Client: The target is the flagellar protein FliJ from Pseudomonadota: MKSKRFEPIQEIAANSATALSRAMAEAEGKVRDMERQMEQLRSYRDEYARQSAQSAGSTDAVSLQNYRSFLDRLGDALRLQTQNLGLARAEYETRRAQWSAKRVEAESLSRAIARFRDEERRVDEQREQRDSDEAAMRLALGARGDSPGY

The starting minibinder is: MSKLQELERAIIQFFAYMLKNASGGDKEEIEKVAQEVLDQFKEMRKAEIRETLEEFDEEDEED

Predicted complex (target, then binder):
Amino acid sequence: MKSKRFEPIQEIAANSATALSRAMAEAEGKVRDMERQMEQLRSYRDEYARQSAQSAGSTDAVSLQNYRSFLDRLGDALRLQTQNLGLARAEYETRRAQWSAKRVEAESLSRAIARFRDEERRVDEQREQRDSDEAAMRLALGARGDSPGY
Amino acid sequence: MSKLQELERAIIQFFAYMLKNASGGDKEEIEKVAQEVLDQFKEMRKAEIRETLEEFDEEDEED
């Protein structure tokens, strides 16, 4: 039953790999969500700009200045989120590297456990053969000792 | 839904997402930028409403 000794070690490795995989997926989701929200905002801005351009000839100077100021402030917000996107992408790459390293470690552990289980089986098979050989020898020796010599 | 209303919703969603994932000091910066954008958006919307009202007044001046 020595192979049952590896269950806690394998459980710890599985829990660690699951935690790292979850962290990586969360970081990837954050990147995807940021990209989506920025693209949606750009898309609505661009559509509104097309609508405004169609009526530009009827818009006074104050309205145009307000519109331009709005676009400048929106641009500032998008630039800030672009910086945050860069940080989120870097975090994802960090999580991916951590997960990859743990996966390599888990594979190495799995190979080591498999080798240990194979050695246990060979030892058990050798013991069983030796026990069988000893039992056969005792029967043979006992048969000779019971044989009258005489 | 008008293009302006669609843009307003997109702006709100954008900043809500930014604040959801922000921490202390970053949250204050995001709130400042959000206020600036929304203040300018309100001025832009006020201008559109005033222009609409002025169109009605111009039509009524002949009466």
């Amino acid at each position: 039953m020595k192979s049952k000794r590896f269950e806690p070690i394998q459980e710890i490795a599985a829990n660690s790999a699951t935690a790292l995989s979850r962290a990586m997926a969360e970081a990837e989701g954050k990147v995807r969500d940021m990209e989506r929200q920025m693209e949606q905002l750009r898309s609505y801005r661009d559509e509104y700009a097309r609508q405004s351009a169609q009526s530009a000839g009827s818009t006074d100077a104050v309205s145009l200045q307000n519109y331009r100021s709005f676009l400048d402030r929106l641009g500032d917000a998008l630039r800030l989120q672009t910086q945050n996107l860069g940080l989120a992408r870097a975090e994802y790459e960090t999580r991916r590297a951590q997960w990859s390293a743990k996966r390599v470690e888990a594979e190495s552990l799995s190979r080591a456990i498999a080798r240990f289980r194979d050695e246990e089986r060979r030892v058990d098979e050798q013991r069983e053969q030796r026990d069988s050989d000893e039992a056969a020898m005792r029967l043979a020796l006992g048969a000779r000792g019971d044989s009258p010599g005489y | 839904m008008s293009k302006l209303q669609e843009l307003e919703r997109a702006i709100i969603q954008f900043f809500a997402y930014m604040l959801k994932n922000a921490s202390g000091g970053d949250k204050e910066e995001i709130e400042k930028v959000a206020q600036e954008v929304l203040d300018q958006f309100k001025e832009m919307r006020k201008a559109e409403i005033r222009e609409t009202l002025e169109e009605f007044d111009e039509e009524d001046e002949e009466d």

Consultant: Every structure and binding change here is computed from modelled interfaces, and none is measured.

Client: True or false: Lys3→His in the binder weakens its predicted binding.

Consultant: True, it is predicted to become weaker. Lys3, on the binder's first helix, lies against the target's Glu47, Tyr48 and Gln51, forming a salt bridge with Glu47. Histidine gains a hydrogen bond to Gln51 but loses the bridge and the Tyr48 contact. The binder's Glu51 also loses its hydrogen bond to target Ser63, so the cause is hard to single out. The starting design remains the parent, the best so far, on which each variant is built.

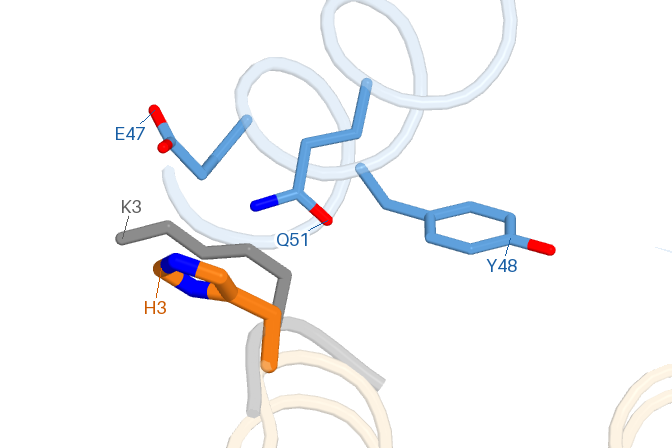
Lys3→His beside target Glu47, Tyr48 and Gln51, with the old side chain gray, the new one orange and target residues blue. Each close-up shows one of several predicted models, with close polar atoms joined by dashes; the description keeps to bonds found in a majority of the models.

Client: Does the variant with Glu36→Gln and Ala47→Thr hold on to the target more tightly?

Consultant: Seemingly not; its predicted grip stays similar. Both positions are on the binder's second helix. Residue 36 only grazes target Arg73, charged or not. Threonine sits closer against target Ser63 than alanine does and hydrogen-bonds to Asn66, but the pair brings no net gain and is not kept.

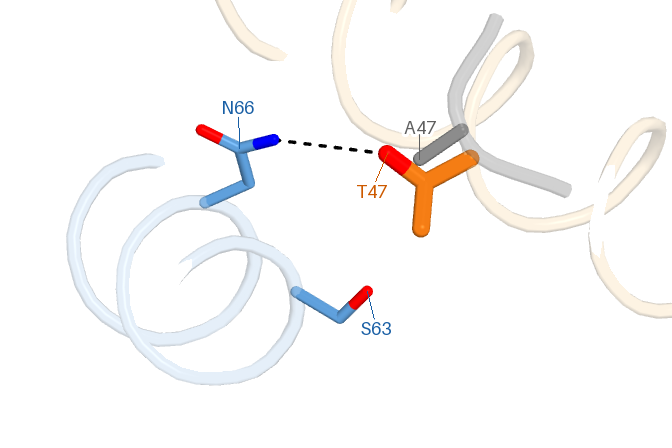
Ala47→Thr near target Ser63 and Asn66.

Client: What is your verdict on Leu4→Gln, Phe14→Met and Ile30→Tyr together: a help, a hindrance, or neither?

Consultant: A large predicted hindrance, with no reliable bound arrangement left. In the parent, Leu4 rests on target Tyr48, Ile30 just brushes Leu80, and Phe14 nestles among Met38, Leu41, Ala77, Leu78 and Gln81. Removing the ring from that mostly hydrophobic patch is a plausible cause, but the three changes cannot be separated here.

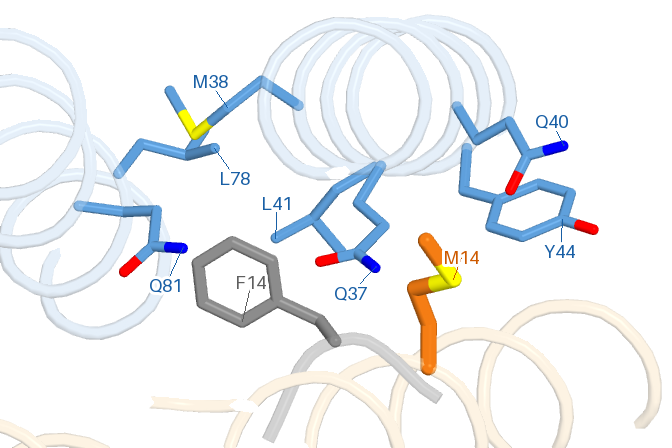
Phe14→Met among target residues including Met38, Leu41, Leu78 and Gln81.

Client: Does Leu4→Val compromise binding relative to the parent?

Consultant: Yes, the model says it does. Leucine reaches the ring of target Tyr48, whereas valine makes no lasting contact with the target. Valine is hydrophobic too, so the position probably needs leucine's extra length.

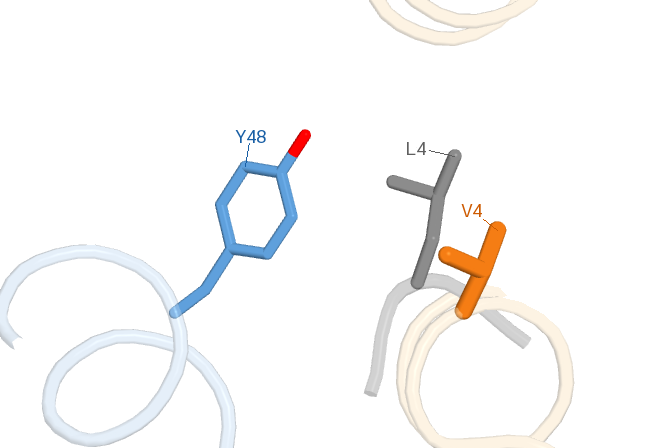
Leu4→Val beside target Tyr48.

Client: True or false: Lys3→Leu with Phe14→Tyr makes a weaker binder.

Consultant: True, far weaker by prediction, and the complex can no longer be placed with confidence. Leucine cannot form Lys3's salt bridge to target Glu47, and tyrosine adds a hydroxyl to a ring surrounded by target Met38, Leu41 and Leu78. Burying a polar group there could be costly, though either change may contribute.

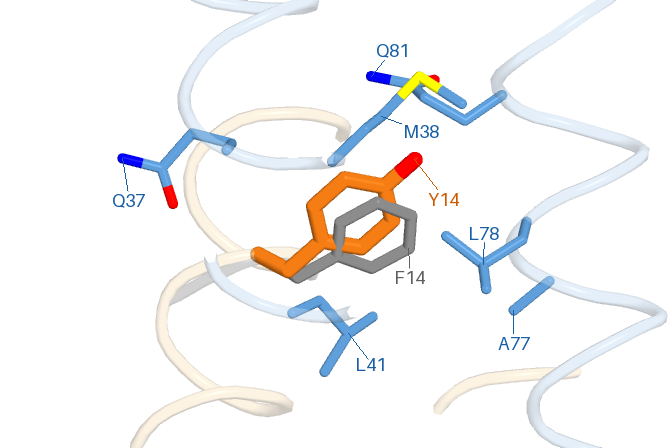
Phe14→Tyr, laid onto the parent's pose, among target residues including Met38, Leu41, Ala77 and Leu78.

Client: Does the variant with Lys3→Asn and Glu6→Asp grip more tightly?

Consultant: Seemingly not; its modelled grip loosens. Asparagine hydrogen-bonds to target Gln51 but gives up Glu47 and Tyr48, while aspartate keeps the contact that Glu6 has with target Tyr44. The binder's Gln40 also slips off target Ser69. As with histidine, a new bond to Gln51 comes with no overall benefit.

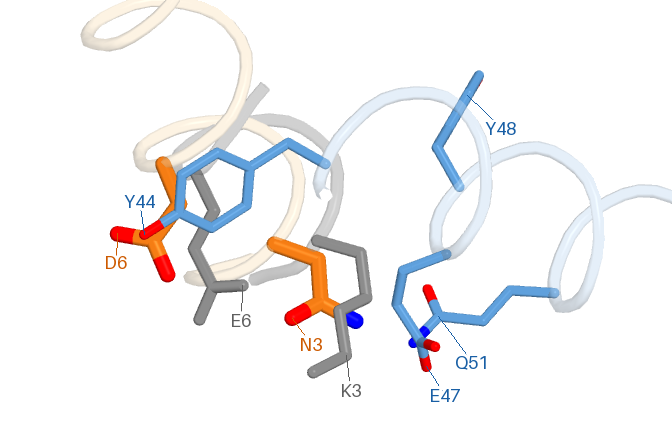
Lys3→Asn and Glu6→Asp near target Tyr44, Glu47, Tyr48 and Gln51.

Client: Could you give me your verdict on Gln40→Ala: help, hindrance or neither?

Consultant: A help, according to the prediction. Gln40, on the binder's second helix, touches target Ser69, Phe70 and Arg73, and alanine retains only Phe70. The lost contacts evidently add little. A small side chain may let the helix settle against the ring without having to accommodate a polar amide. This variant becomes the parent.

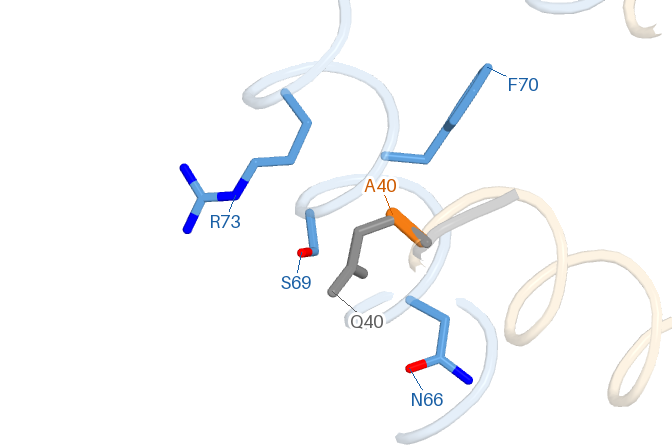
Gln40→Ala facing target Asn66, Ser69, Phe70 and Arg73.

Client: Do Glu29→Asp, Glu43→Gln and Arg50→Glu together compromise binding?

Consultant: No, the variant is predicted to match the parent. The shorter aspartate loses Glu29's contact with target Leu80, residue 43 skims Asn66 either way, and residue 50 has no steady partner before or after. These positions appear peripheral, and the parent stays.

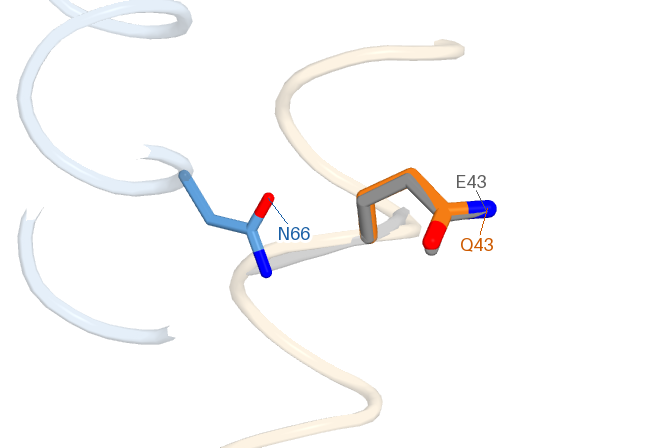
Glu43→Gln near target Asn66.

Client: True or false: Phe14→Ile weakens binding.

Consultant: True, and the predicted loss is large, leaving no dependable pose. This time the change stands alone, so position 14 itself matters. Isoleucine is hydrophobic, but it is smaller and branches close to the backbone. It probably cannot span the patch from target Met38 and Leu41 across to Ala77, Leu78 and Gln81 as the flat ring does.

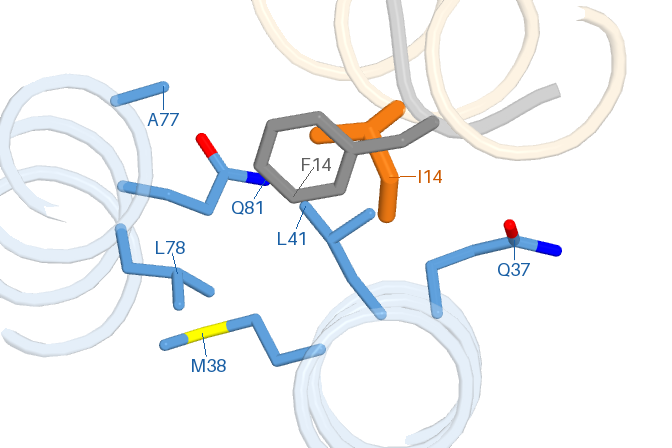
Phe14→Ile among target residues including Met38, Leu41, Ala77 and Leu78.

Client: Does the variant combining Phe14→Ile, Phe15→Gln and Glu43→Arg hold on more tightly?

Consultant: Seemingly not; its predicted grip is far looser, and the model finds no convincing placement. In the parent, Phe15 lies on target Ala77 and Glu43 hardly reaches Asn66. Phe14→Ile does this much damage alone, so all we learn about the other changes is that they fail to rescue it.

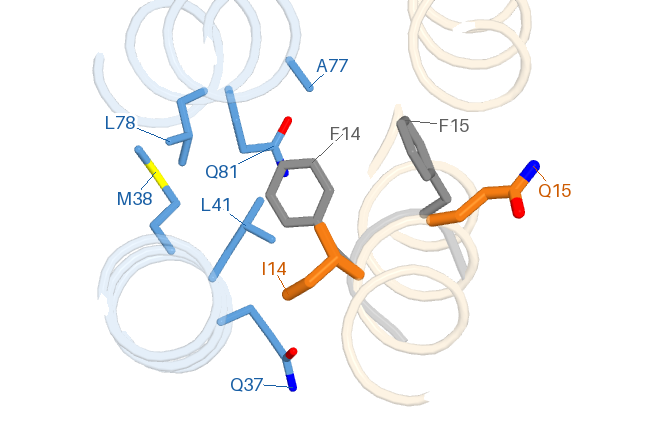
Phe14→Ile and Phe15→Gln near target residues including Met38, Leu41, Ala77 and Gln81.

Client: How would you judge Lys3→Ala with Ala47→Thr: help, hindrance or neither?

Consultant: A predicted help. In the current parent, Lys3 contacts target Glu47 and Gln51. Alanine gives up the salt bridge and sits against Tyr48 and Gln51, so that bridge is dispensable. Residue 47 touches target Ser63 before and after, and the binder's Ala10 picks up target Leu41. Alanine's small size and liking for helices may suit position 3, but neither change is tested alone. Both pass into the new parent.

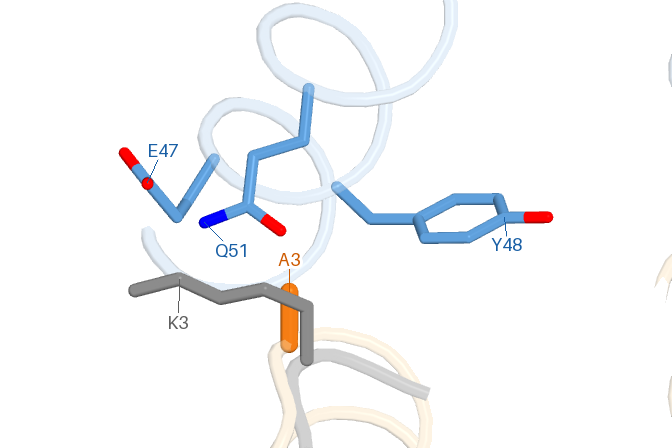
Lys3→Ala beside target Glu47, Tyr48 and Gln51.

Client: Does combining Ala10→Val, Ala40→Gly and Phe41→Ala compromise binding?

Consultant: No, it is a computed improvement. Valine keeps alanine's contacts with target Leu41 and Tyr44 and adds Gln40. On the binder's second helix, Gly40 all but lets go of target Phe70, while Ala41 still touches it despite losing the ring.

Elsewhere, the binder's Leu4 reaches target Phe70, Arg9 hydrogen-bonds to Tyr44 and Glu36 meets Arg73, while binder Met44 leaves Tyr48. Adding bulk on one helix and trimming the other may reseat the binder, though no single change can take the credit. All three carry forward.

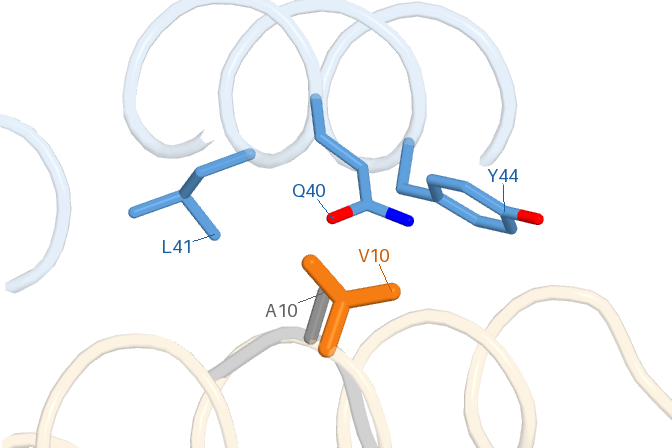
Ala10→Val against target Gln40, Leu41 and Tyr44.

Client: True or false: Met44→Phe makes the binder weaker.

Consultant: True, much weaker in the model, with no trustworthy pose. Met44, on the binder's second helix, fits against target Asn66, Tyr67 and Phe70. Aromatic neighbours might seem to invite another ring, but methionine is slender and flexible, and rigid phenylalanine probably cannot fit the same space.

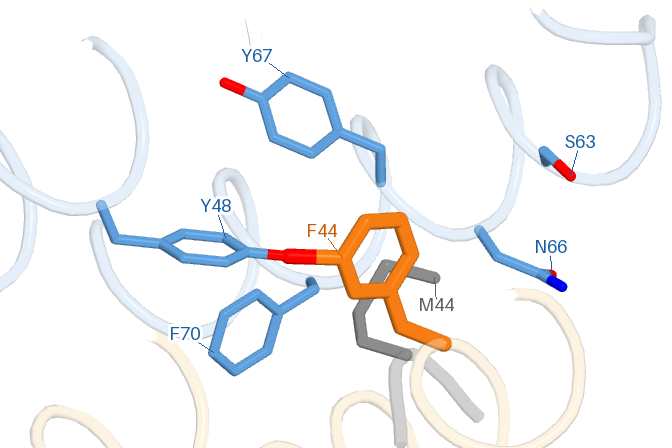
Met44→Phe near target residues including Asn66, Tyr67 and Phe70.

Client: Does the variant with Phe14→Leu and Met44→Phe hold the target more tightly?

Consultant: Seemingly not; predicted binding falls sharply and the placement is again uncertain. It disturbs both Phe14's patch, which now includes target Gln37, and Met44's seat by Tyr67 and Phe70. Since Met44→Phe is so damaging alone, this says little about leucine at 14.

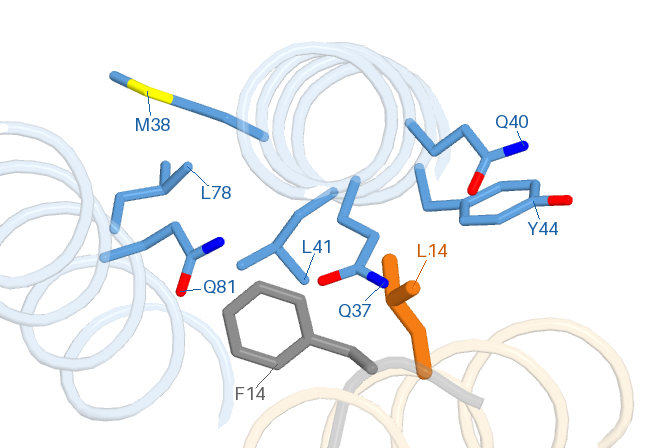
Phe14→Leu among target residues including Gln37, Met38, Leu41 and Leu78.

Client: What is your verdict on Val10→Ile?

Consultant: Neither help nor hindrance, by prediction. Isoleucine touches the same target residues as valine: Gln40, Leu41 and Tyr44. Hydrogen bonds from binder Arg9 to target Tyr44 and from binder Arg50 to target Ser63 disappear, with little net effect. The site seems to accept either branched side chain, and valine stays.

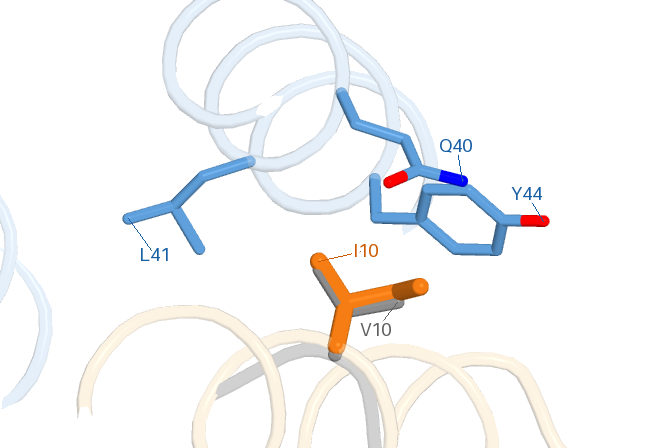
Val10→Ile against target Gln40, Leu41 and Tyr44.

Client: Does Ala22→Ser compromise binding relative to the parent?

Consultant: No, the prediction matches the parent's. Residue 22 is in the loop between the binder's helices and has no consistent target contact as alanine or serine, so the hydroxyl presumably has nothing to offer the interface. The parent is unchanged.

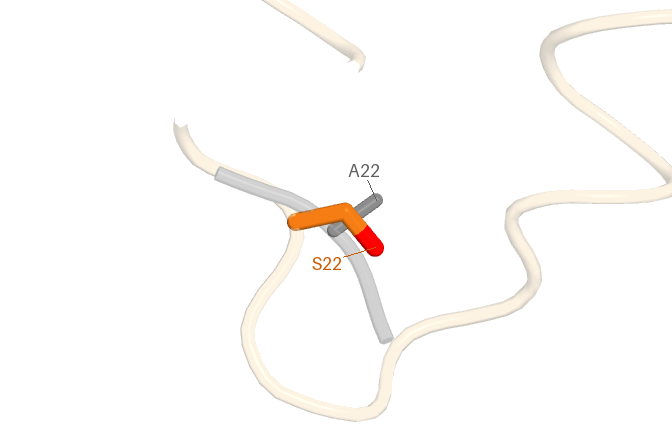
Ala22→Ser, with no target residue close enough to be drawn.

Client: True or false: Val37→Glu weakens binding.

Consultant: True; the expected loss is large, and no credible pose remains. Val37, on the binder's second helix, presses against target Arg73 and Leu74. Glutamate might look like a partner for the arginine, but it would also put a charge against the leucine, probably where a compact nonpolar group is needed.

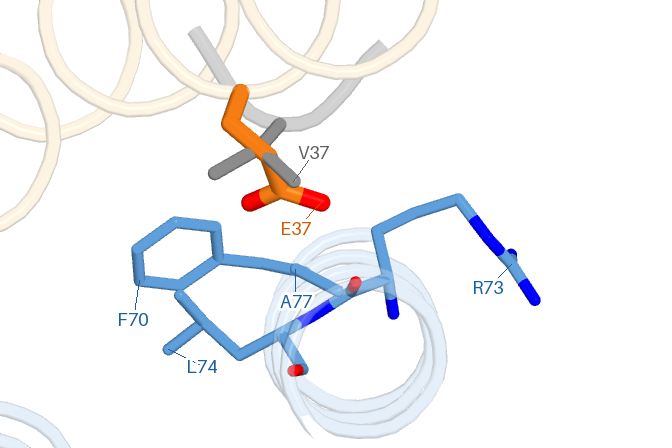
Val37→Glu, laid onto the parent's pose, near target Phe70, Arg73, Leu74 and Ala77.

Client: Does the variant with Tyr17→Ser, Met18→Leu and Asn21→Asp hold on more tightly?

Consultant: Seemingly not; its modelled grip is far weaker, and its position is unresolved. At the end of the parent's first helix, Tyr17 covers target Asp33, Met34 and Gln37, Met18 meets Leu80 and Gln81, and Asn21 touches Lys30. Serine removes a broad ring, leucine shortens the reach and aspartate adds a charge. Any of these could contribute, and none is kept.

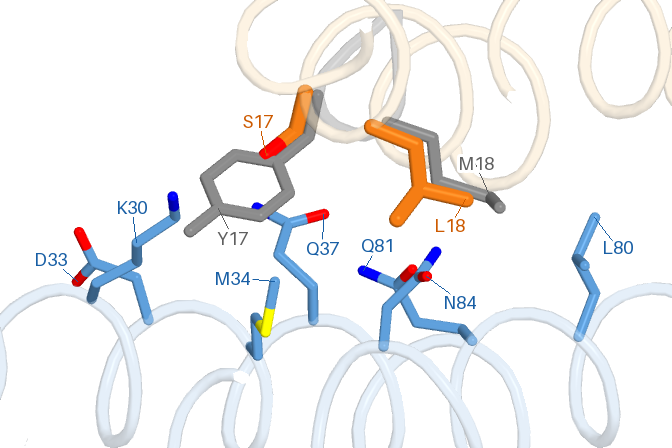
Tyr17→Ser and Met18→Leu, laid onto the parent's pose, near target residues including Asp33, Met34, Gln37, Leu80 and Gln81.

Client: Which design comes out best overall?

Consultant: The current parent, carrying Lys3→Ala, Ala10→Val, Gln40→Gly by way of alanine, Phe41→Ala and Ala47→Thr. It is predicted to bind far better than the start, with a confidently modelled interface. Its sequence is: MSALQELERVIIQFFAYMLKNASGGDKEEIEKVAQEVLDGAKEMRKTEIRETLEEFDEEDEED

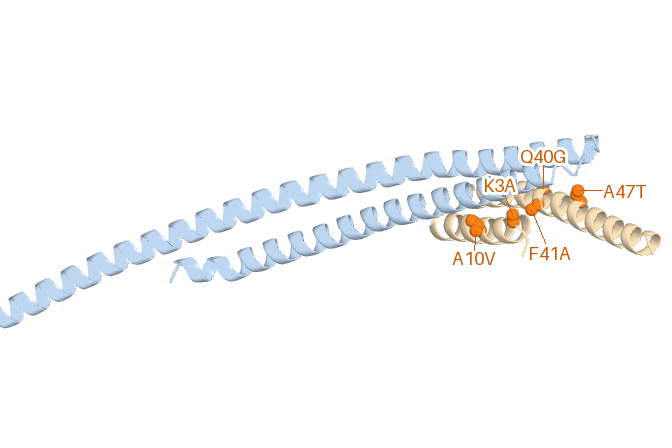
The whole final complex, with the target pale blue, the binder pale orange and side chains that differ from the start as orange spheres.

Client: So what does this target want from a binder?

Consultant: The predictions favor two helices laying mostly nonpolar side chains along the target's helices. The clearest requirements are binder Phe14 in the patch around target Met38, Leu41 and Leu78, flexible Met44 against Tyr67 and Phe70, compact Val37 by Arg73 and Leu74, and Leu4 reaching Tyr48. Binder Leu7 and Ile11 also cover target Phe70 and Leu74, though neither is varied. Binder Tyr17, Met18 and Asn21 look worth keeping, on evidence from a joint change only.

They also favor a small residue at binder position 40, facing target Phe70. Alanine at 3 and 41 and valine at 10 do well within combinations, and isoleucine serves equally at 10.

The changes to avoid are losing the ring at 14, adding one at 44, putting a negative charge at 37 and shortening Leu4. Extra hydrogen bonds at the edges bring no predicted gain in these variants, so the fit of the nonpolar surfaces appears to matter most.